# An antibody Fv against a Nonlabens glutaredoxin domain-containing protein

The surface covered by this antibody combined a helical face, where charged side chains surrounded an isoleucine, with a short strand and several neighboring loops. It belonged to a glutaredoxin domain-containing protein from Nonlabens.

Target sequence: MKSLFVLLFLFTRALAFSQTETSTQQETQLIVYGIDDCHYCHDSRALLDKNKVEYTFYDVDTNVAKRKEMIEGLKAASIDLKNLNMPVIKKSGRYLINDGDFDQFLEKLIPFTKDHVSKS

Starting Fv: VH: QVQLQESGPGLVKPSETLSLTCTVSGYSLDKISLLGWIRQPPGKGLEWIGSIFDGVVADYNPSLKTRVTISVDTSKNQFSLKLSSVTAADTAVYYCARERVIFGGSQLRELNVFDIWGQGTMVTVSS VL: QSALTQPPSASGSPGQSVTISCTGTSSDVGLLSDVSWYQQHPGKAPKLMIYEVSKRPSGVPDRFSGSKSGNTASLTVSGLQAEDEADYYCSSSASSTMTVFGGGTKLTVL

In silico complex, binder last:
């Protein structure tokens, strides 16, 4: 049980810890997928900011990896992409989408952010 | 101009895997894409095989779903079809095609129409 | 068996109009809301002629038109020309995860 084994164990624990923290944060984190020049996205972020809601914004026009993540998640959730408007809001594997009635979307936004995964 | 070109073996033995590649030029597959494969047996109609959205979500014809895989290689600007356990019934002209997607402003919309087609490649399944 | 039914053949003389039908098997909901039409000459790839029931892509002449009534979509080719002799396929989204083609119609220009 020499220095090499100690370093290997520390390395493997750090990797496992990093994966666990990343996974947990993504499940509880509010994510806003949008486009930087999108008026709906600006208004949505302004409402979140006004209500002091923490979120992470991804520009899916410039961030290829996050665009693919959004598409994969929406398809896995059986959300139709025939007429999808930005932004797309994600929390705890659930989505709030803009289906063309943006006033109604904004009315649902803050209530949607208060939902979270709880122990059952 | 966006162009699609199929490539792969013209002859495949029964029970083996049919493997085709579509090379895309004039459009980067790093950008959003919806890409499909369609086949046509000699003297018969068109049959949709499957489509892949942005390289990450594939949908397949239920009649082929257990035997088909579609994938994208963005580094080569190509997408591919693998059809396993082939029989003579899989003899057809195989087309790759682009489905139209609108992405801009506030909108992402798939139209489920094939607006650009490859030339087609004949694949014969024979012993 | 296709969920979209087309007549196997249609014909007309030069200058006439011909209509090709595409009928859903169960309902006019879902199968016909996003109908497209393709033209295919022998030995060639299909070419998109009509999308979203009635819209023409750039470069398709306006003598090609599309419509829908009930569970039947129609492609009308007016002012028939010899080069319109081809196979014609309708297509629709059968669901959010499936595309279907009609069986095809061979159009003959007499």

Numbering runs sequentially along each chain and follows no antibody convention. In the starting design, CDR-H2 lay against the target helix bearing R67, K68, I71, E72 and K75. CDR-H3 stretched from target I35 and Y40 to the segment spanning L81 to M86, while VL reached target K82.

All structures here were modeled, so every effect on binding should be read as a prediction rather than a measurement. Each mutant was compared with its parent, the best design up to that point.

## 1. VH R109W

The substitution VH R109W, in CDR-H3, was expected to reduce affinity. Arginine had rested against target K82, whereas tryptophan contacted target I71, L81 and L84 and hydrogen-bonded to the L81 backbone. Meanwhile, VH I32 and F53 both lost touch with target I71. The indole may have competed for a hydrophobic patch that the antibody already covered. The starting design remained the parent.

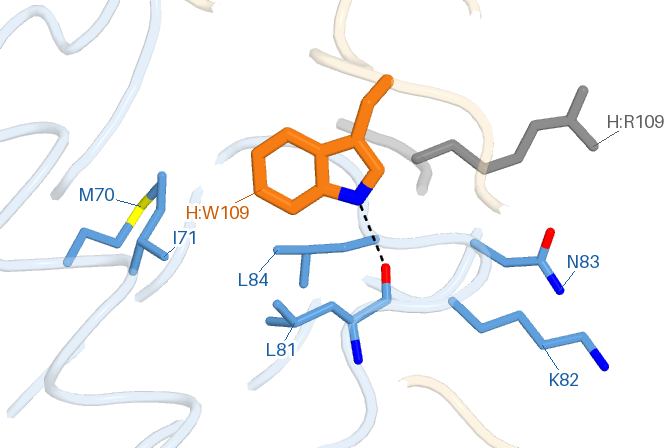
VH R109W near target I71, L81, K82 and L84, with the old side chain in gray, the new one in orange and target residues in blue. Each close-up shows one of several predicted models, with close polar atoms joined by dashes; only those that persist from model to model count as bonds in the text.

## 2. VH S106N

VH S106N was predicted to be tolerated, with essentially no change in affinity. Like serine, asparagine lay against target Y40 and made a main-chain hydrogen bond with target M86. It added a hydrogen bond to target N85, but this brought no evident gain, perhaps because the amide gave up comparable bonds to water. Serine was kept.

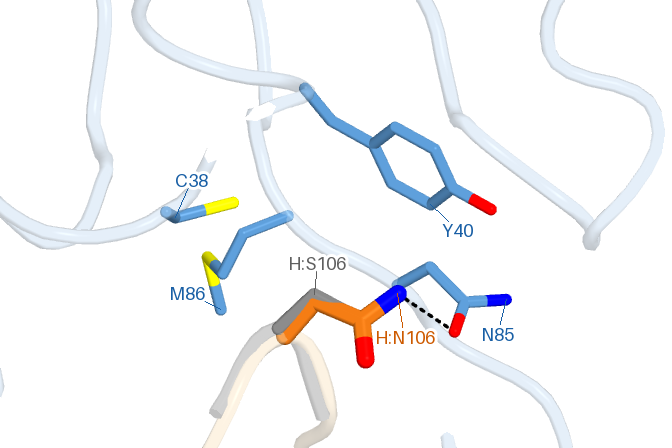
VH S106N with target C38, Y40, N85 and M86.

## 3. VH F103L

Replacing VH F103 with leucine was expected to enhance affinity. Phenylalanine had touched target I35, V60, D61 and R67, and leucine kept these contacts except for R67. A smaller, more flexible hydrophobic group may have fitted this loop-lined site more comfortably. VH D59 also gained a salt bridge with target K75, although the same bridge had appeared in the unfavorable R109W mutant. F103L was carried forward in the new parent.

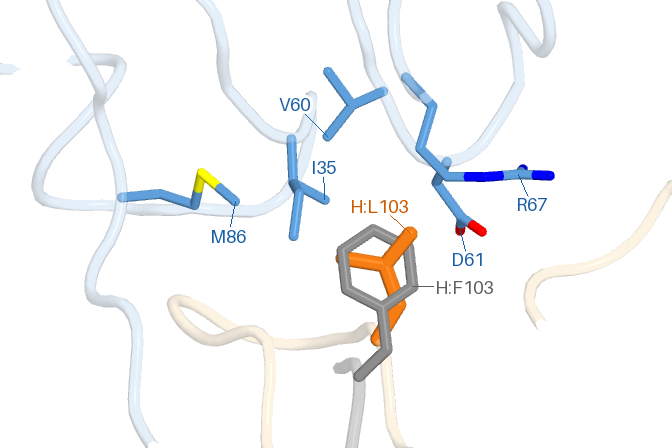
VH F103L with target I35, V60, D61, R67 and M86.

## 4. VH L108V

A large loss of affinity was predicted for VH L108V. Leucine had nestled against target L84, with their backbones hydrogen-bonded, but valine contacted target M86 instead. Target K82 also lost its main-chain bond with VH E110 and its salt bridge with VL D34. The shorter, β-branched side chain seemed to disturb the alignment of CDR-H3 along the target strand, and it was rejected.

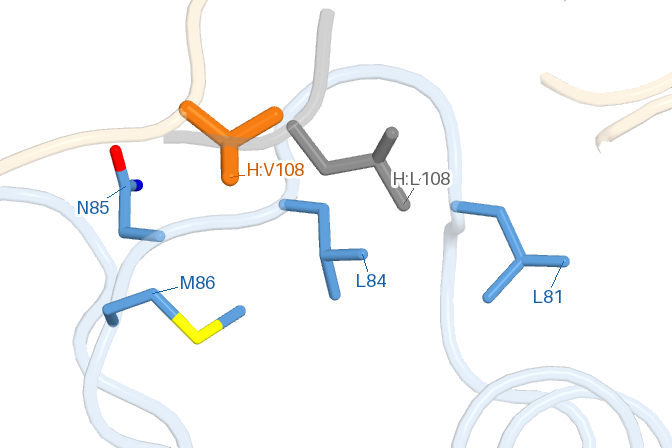
VH L108V with target L81, L84, N85 and M86.

## 5. VH S106D

With VH S106D, predicted affinity stayed about level. Aspartate preserved serine's contact with target Y40 and its backbone bond to M86. It also reached target C38 and H39, hydrogen-bonding to both the side chain and backbone of the histidine. The cost of stripping water from a carboxylate may have offset these additions. The parent was unchanged.

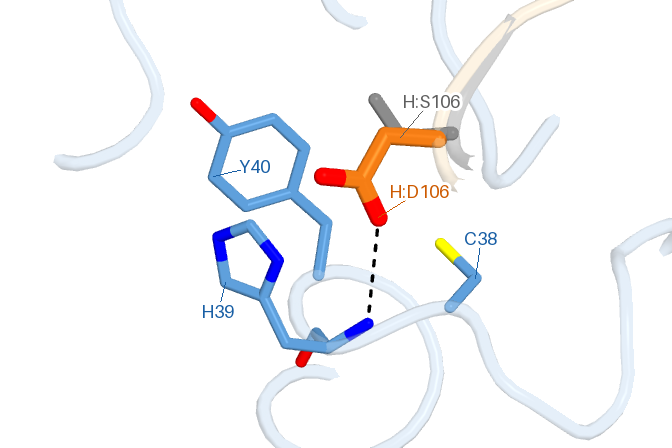
VH S106D with target C38, H39 and Y40.

## 6. VH L108W

VH L108W was predicted to be severely damaging. Tryptophan retained leucine's interactions with target L84, backbone bond included, and extended to target V60, R67, M70 and M86. However, VH L103 pulled away from target V60, and VH Q107 no longer leaned on target N85. Taken with the valine result, this suggested a site closely matched to leucine, where extra bulk displaced neighbors. Leucine stayed.

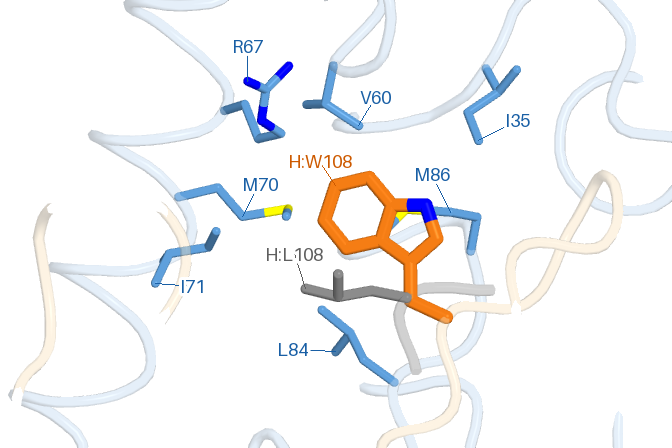
VH L108W with target V60, R67, M70, L84 and M86.

## 7. VH V56F

In CDR-H2, VH V56F was expected to reduce affinity sharply. Valine had sat against K68, I71 and E72 of the target helix, and phenylalanine kept only K68 and E72. The salt bridge from VH D54 to target K68 disappeared, as did the contact between VH V57 and target I71. The ring probably kept the loop from settling onto the helix, and the mutant was set aside.

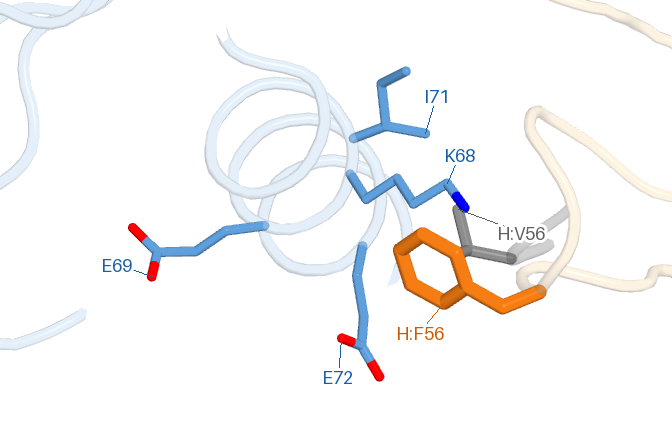
VH V56F with target K68, E69, I71 and E72.

## 8. VH G55Y, V56G and D59E

Together, VH G55Y, V56G and D59E were predicted to be highly damaging. In the parent, G55 had grazed target K68, V56 had covered part of the helix, and D59 had paired with target K75. The mutant could not be placed reliably on the target, so its contacts were unknown. Moving a glycine may have reshaped the CDR-H2 turn, but no single substitution could be blamed. None was retained.

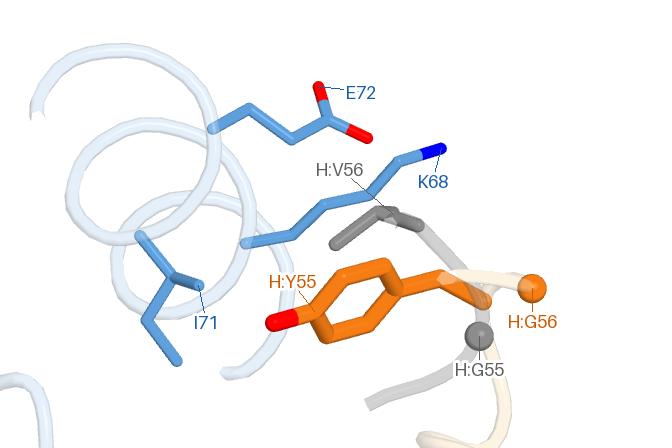
VH G55Y and V56G with target K68, I71 and E72.

## 9. VH V56I

The conservative substitution VH V56I was expected to reduce affinity. Of valine's target partners, K68, I71 and E72, isoleucine held only K68. As with phenylalanine, VH D54 lost its salt bridge to target K68 and VH V57 left target I71. Even one added carbon appeared to crowd this position, so valine remained.

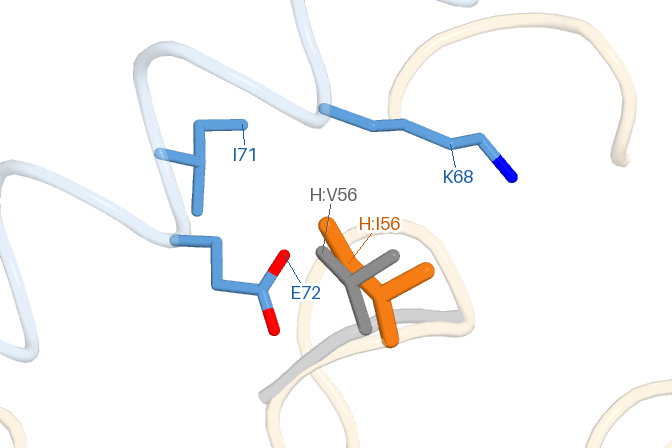
VH V56I with target K68, I71 and E72.

## 10. VH V57I, Q107R and L108N

Combining VH V57I, Q107R and L108N was expected to reduce affinity greatly. V57 had contacted target I71, E72 and K75, Q107 had hydrogen-bonded to target N85, and L108 had adjoined target L84. No dependable model of the mutant complex emerged. A polar amide in place of leucine was a plausible cause, given the earlier sensitivity of position 108, but its effect was not isolated. The parent stood.

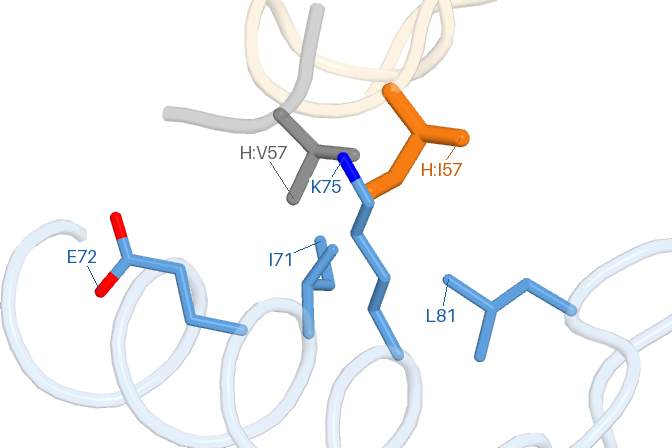
VH V57I with target I71, E72, K75 and L81.

## 11. VH D54Y

VH D54Y was predicted to be very damaging. Aspartate had formed salt bridges with target R67 and K68, made a backbone hydrogen bond to K68 and touched target I71. The mutant's binding geometry was uncertain, but a bulky, neutral tyrosine could not supply the charge that had complemented this basic patch. It was not adopted.

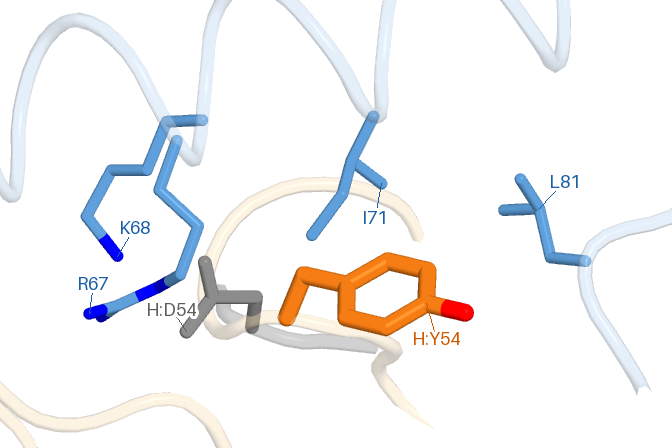
VH D54Y, laid onto the parent's pose, with target R67, K68, I71 and L81.

## 12. VH S106L

For VH S106L, the models pointed to reduced affinity. Leucine kept serine's backbone bond with target M86 and spread across target C38, H39 and Y40, while VH Q107 lost its close packing with target N85. Since asparagine and aspartate had been tolerated, the site seemed to prefer a side chain capable of hydrogen bonding. Serine was again retained.

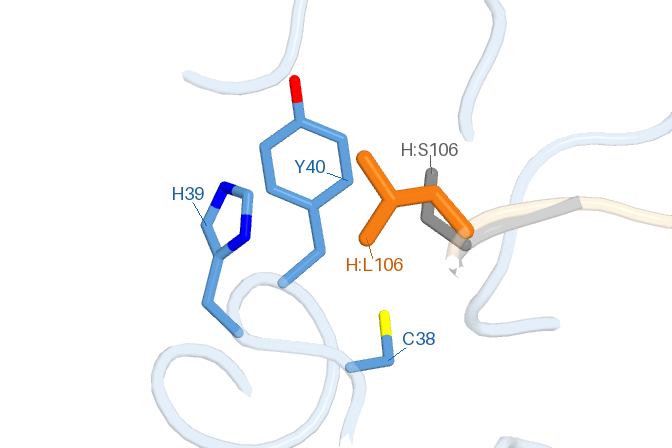
VH S106L with target C38, H39 and Y40.

## 13. VH F53Y, D54T and D59N

The mutant carrying VH F53Y, D54T and D59N was expected to suffer a steep drop in affinity. F53 had lain against target I71 and L81, while D54 and D59 had paired with the helix's R67, K68 and K75. Modeling gave no trustworthy placement for this mutant. Removing both carboxylates opposite a basic surface was a likely liability, although the individual effects could not be separated. The set was discarded.

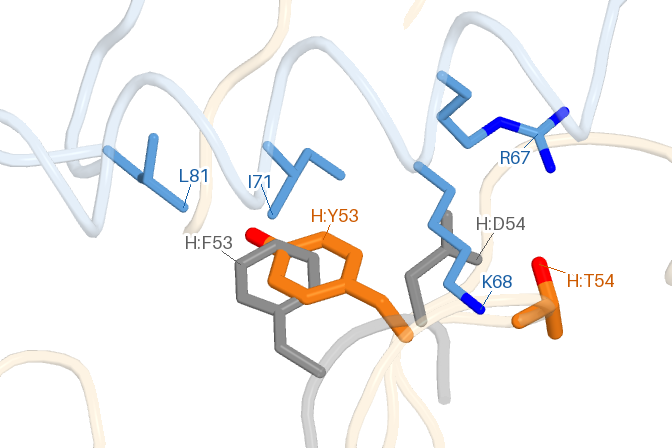
VH D54T and F53Y with target R67, K68, I71 and L81.

## 14. VH G104T, VH E110I and VL S95N

VH G104T, VH E110I and VL S95N were jointly predicted to be advantageous. Isoleucine preserved glutamate's contact and main-chain bond with target K82, added another backbone hydrogen bond to it, and reached target L81. VH position 104 only brushed target I35 before and after, and VL position 95 made no lasting contact in either form. Hydrophobic packing beside L81 was thus a reasonable explanation, though an unproven one. All three substitutions entered the parent.

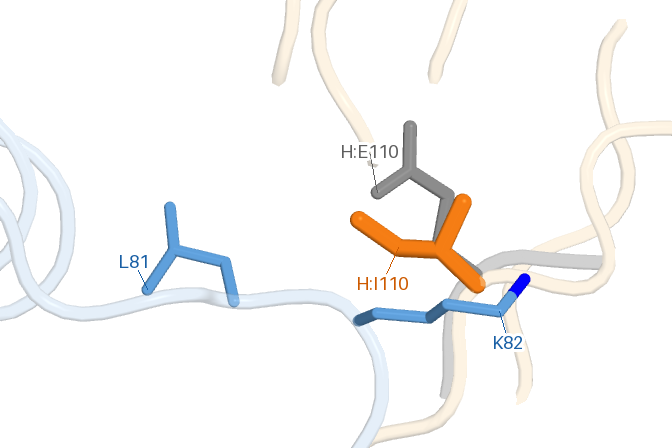
VH E110I with target L81 and K82.

## 15. VH G105P

Introducing VH G105P was expected to enhance affinity. Glycine had merely skimmed target I35 and C38, whereas the proline ring settled against target D37 and C38. VL S96 also gained contact with target K82. Besides adding surface, proline may have stiffened CDR-H3 in a suitable shape, lowering the entropic cost of binding. This mutant became the parent.

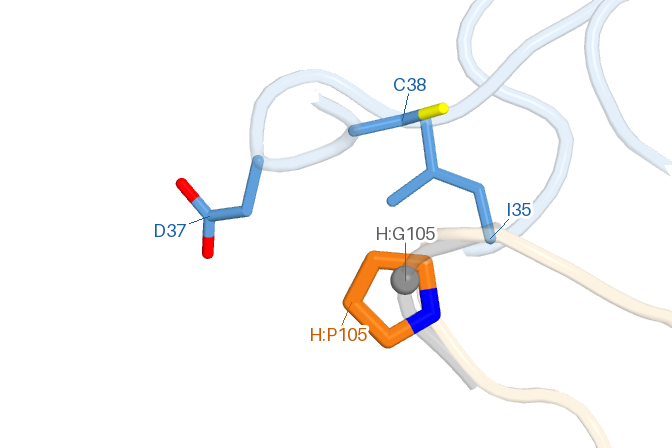
VH G105P with target I35, D37 and C38.

## 16. VH F53L

VH F53L was predicted to be neutral for affinity. Phenylalanine had spanned target I71 and L81, and leucine touched only I71. The aromatic ring therefore seemed dispensable, possibly because VH I110 also covered target L81. With no gain, phenylalanine was kept.

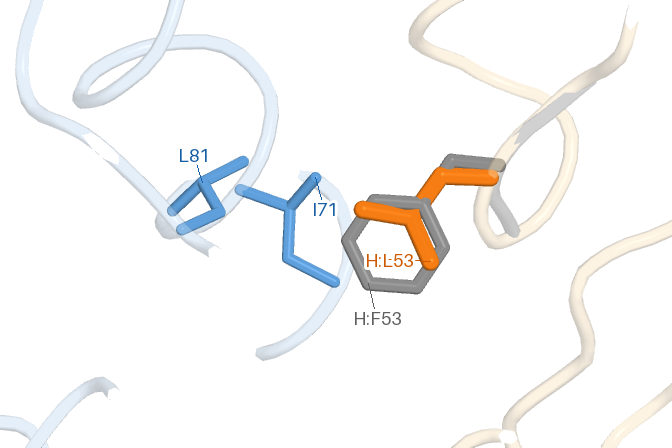
VH F53L with target I71 and L81.

## 17. VH D54T

On its own, VH D54T was expected to reduce affinity drastically. Threonine touched and hydrogen-bonded to target R67, but lacked aspartate's salt bridges with R67 and K68 and its contact with I71. Hydrogen bonds from VH I110 and N112 to target K82 were also lost. Together with D54Y, this implied that the negative charge mattered and that a hydroxyl could not replace it. Aspartate was retained.

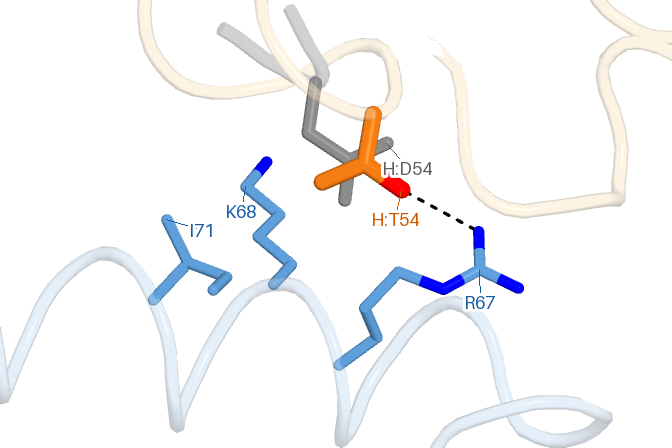
VH D54T with target R67, K68 and I71.

## The final design and the target's preferences

The best design overall was mutant 15, carrying VH F103L, G104T, G105P and E110I with VL S95N. Its complex was modeled with confidence, and its predicted binding was far better than that of the starting Fv.

Final Fv: VH: QVQLQESGPGLVKPSETLSLTCTVSGYSLDKISLLGWIRQPPGKGLEWIGSIFDGVVADYNPSLKTRVTISVDTSKNQFSLKLSSVTAADTAVYYCARERVILTPSQLRILNVFDIWGQGTMVTVSS VL: QSALTQPPSASGSPGQSVTISCTGTSSDVGLLSDVSWYQQHPGKAPKLMIYEVSKRPSGVPDRFSGSKSGNTASLTVSGLQAEDEADYYCSSSANSTMTVFGGGTKLTVL

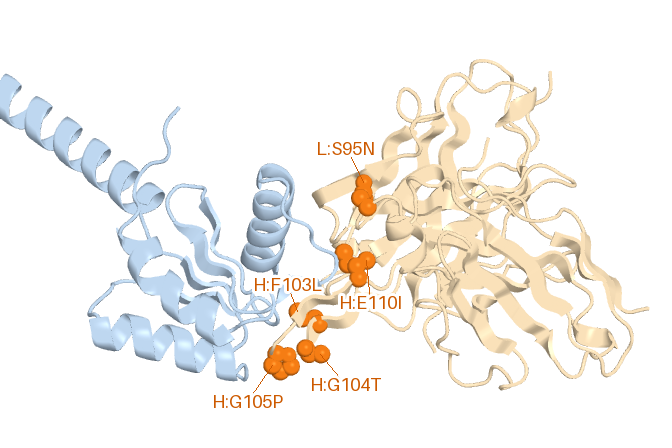
The whole final complex, with the target in pale blue, the Fv in pale orange and side chains that differ from the start as orange spheres.

Along the target helix, the predictions favored aspartate at VH 54, facing R67 and K68, and a compact valine at VH 56. Either phenylalanine or leucine served at VH 53, against target I71. VH V57 and D59 completed this face, although neither was tested alone.

Along the target strand, they favored leucine at VH 108 against L84, within a stretch of CDR-H3 whose backbone bonded to target K82, L84 and M86. Isoleucine at VH 110 was favored as part of a combined change, and VL D34 supplied a countercharge for target K82. Toward the target loops, the preferred VH residues were leucine at 103, proline at 105 and a small polar residue at 106.

The changes to avoid, according to the models, were removing the charge at VH 54, enlarging VH 56, exchanging the leucine at VH 108, and placing leucine at VH 106 or tryptophan at VH 109. On this surface, a close fit that preserved neighboring interactions was generally predicted to be worth more than a larger side chain with additional contacts.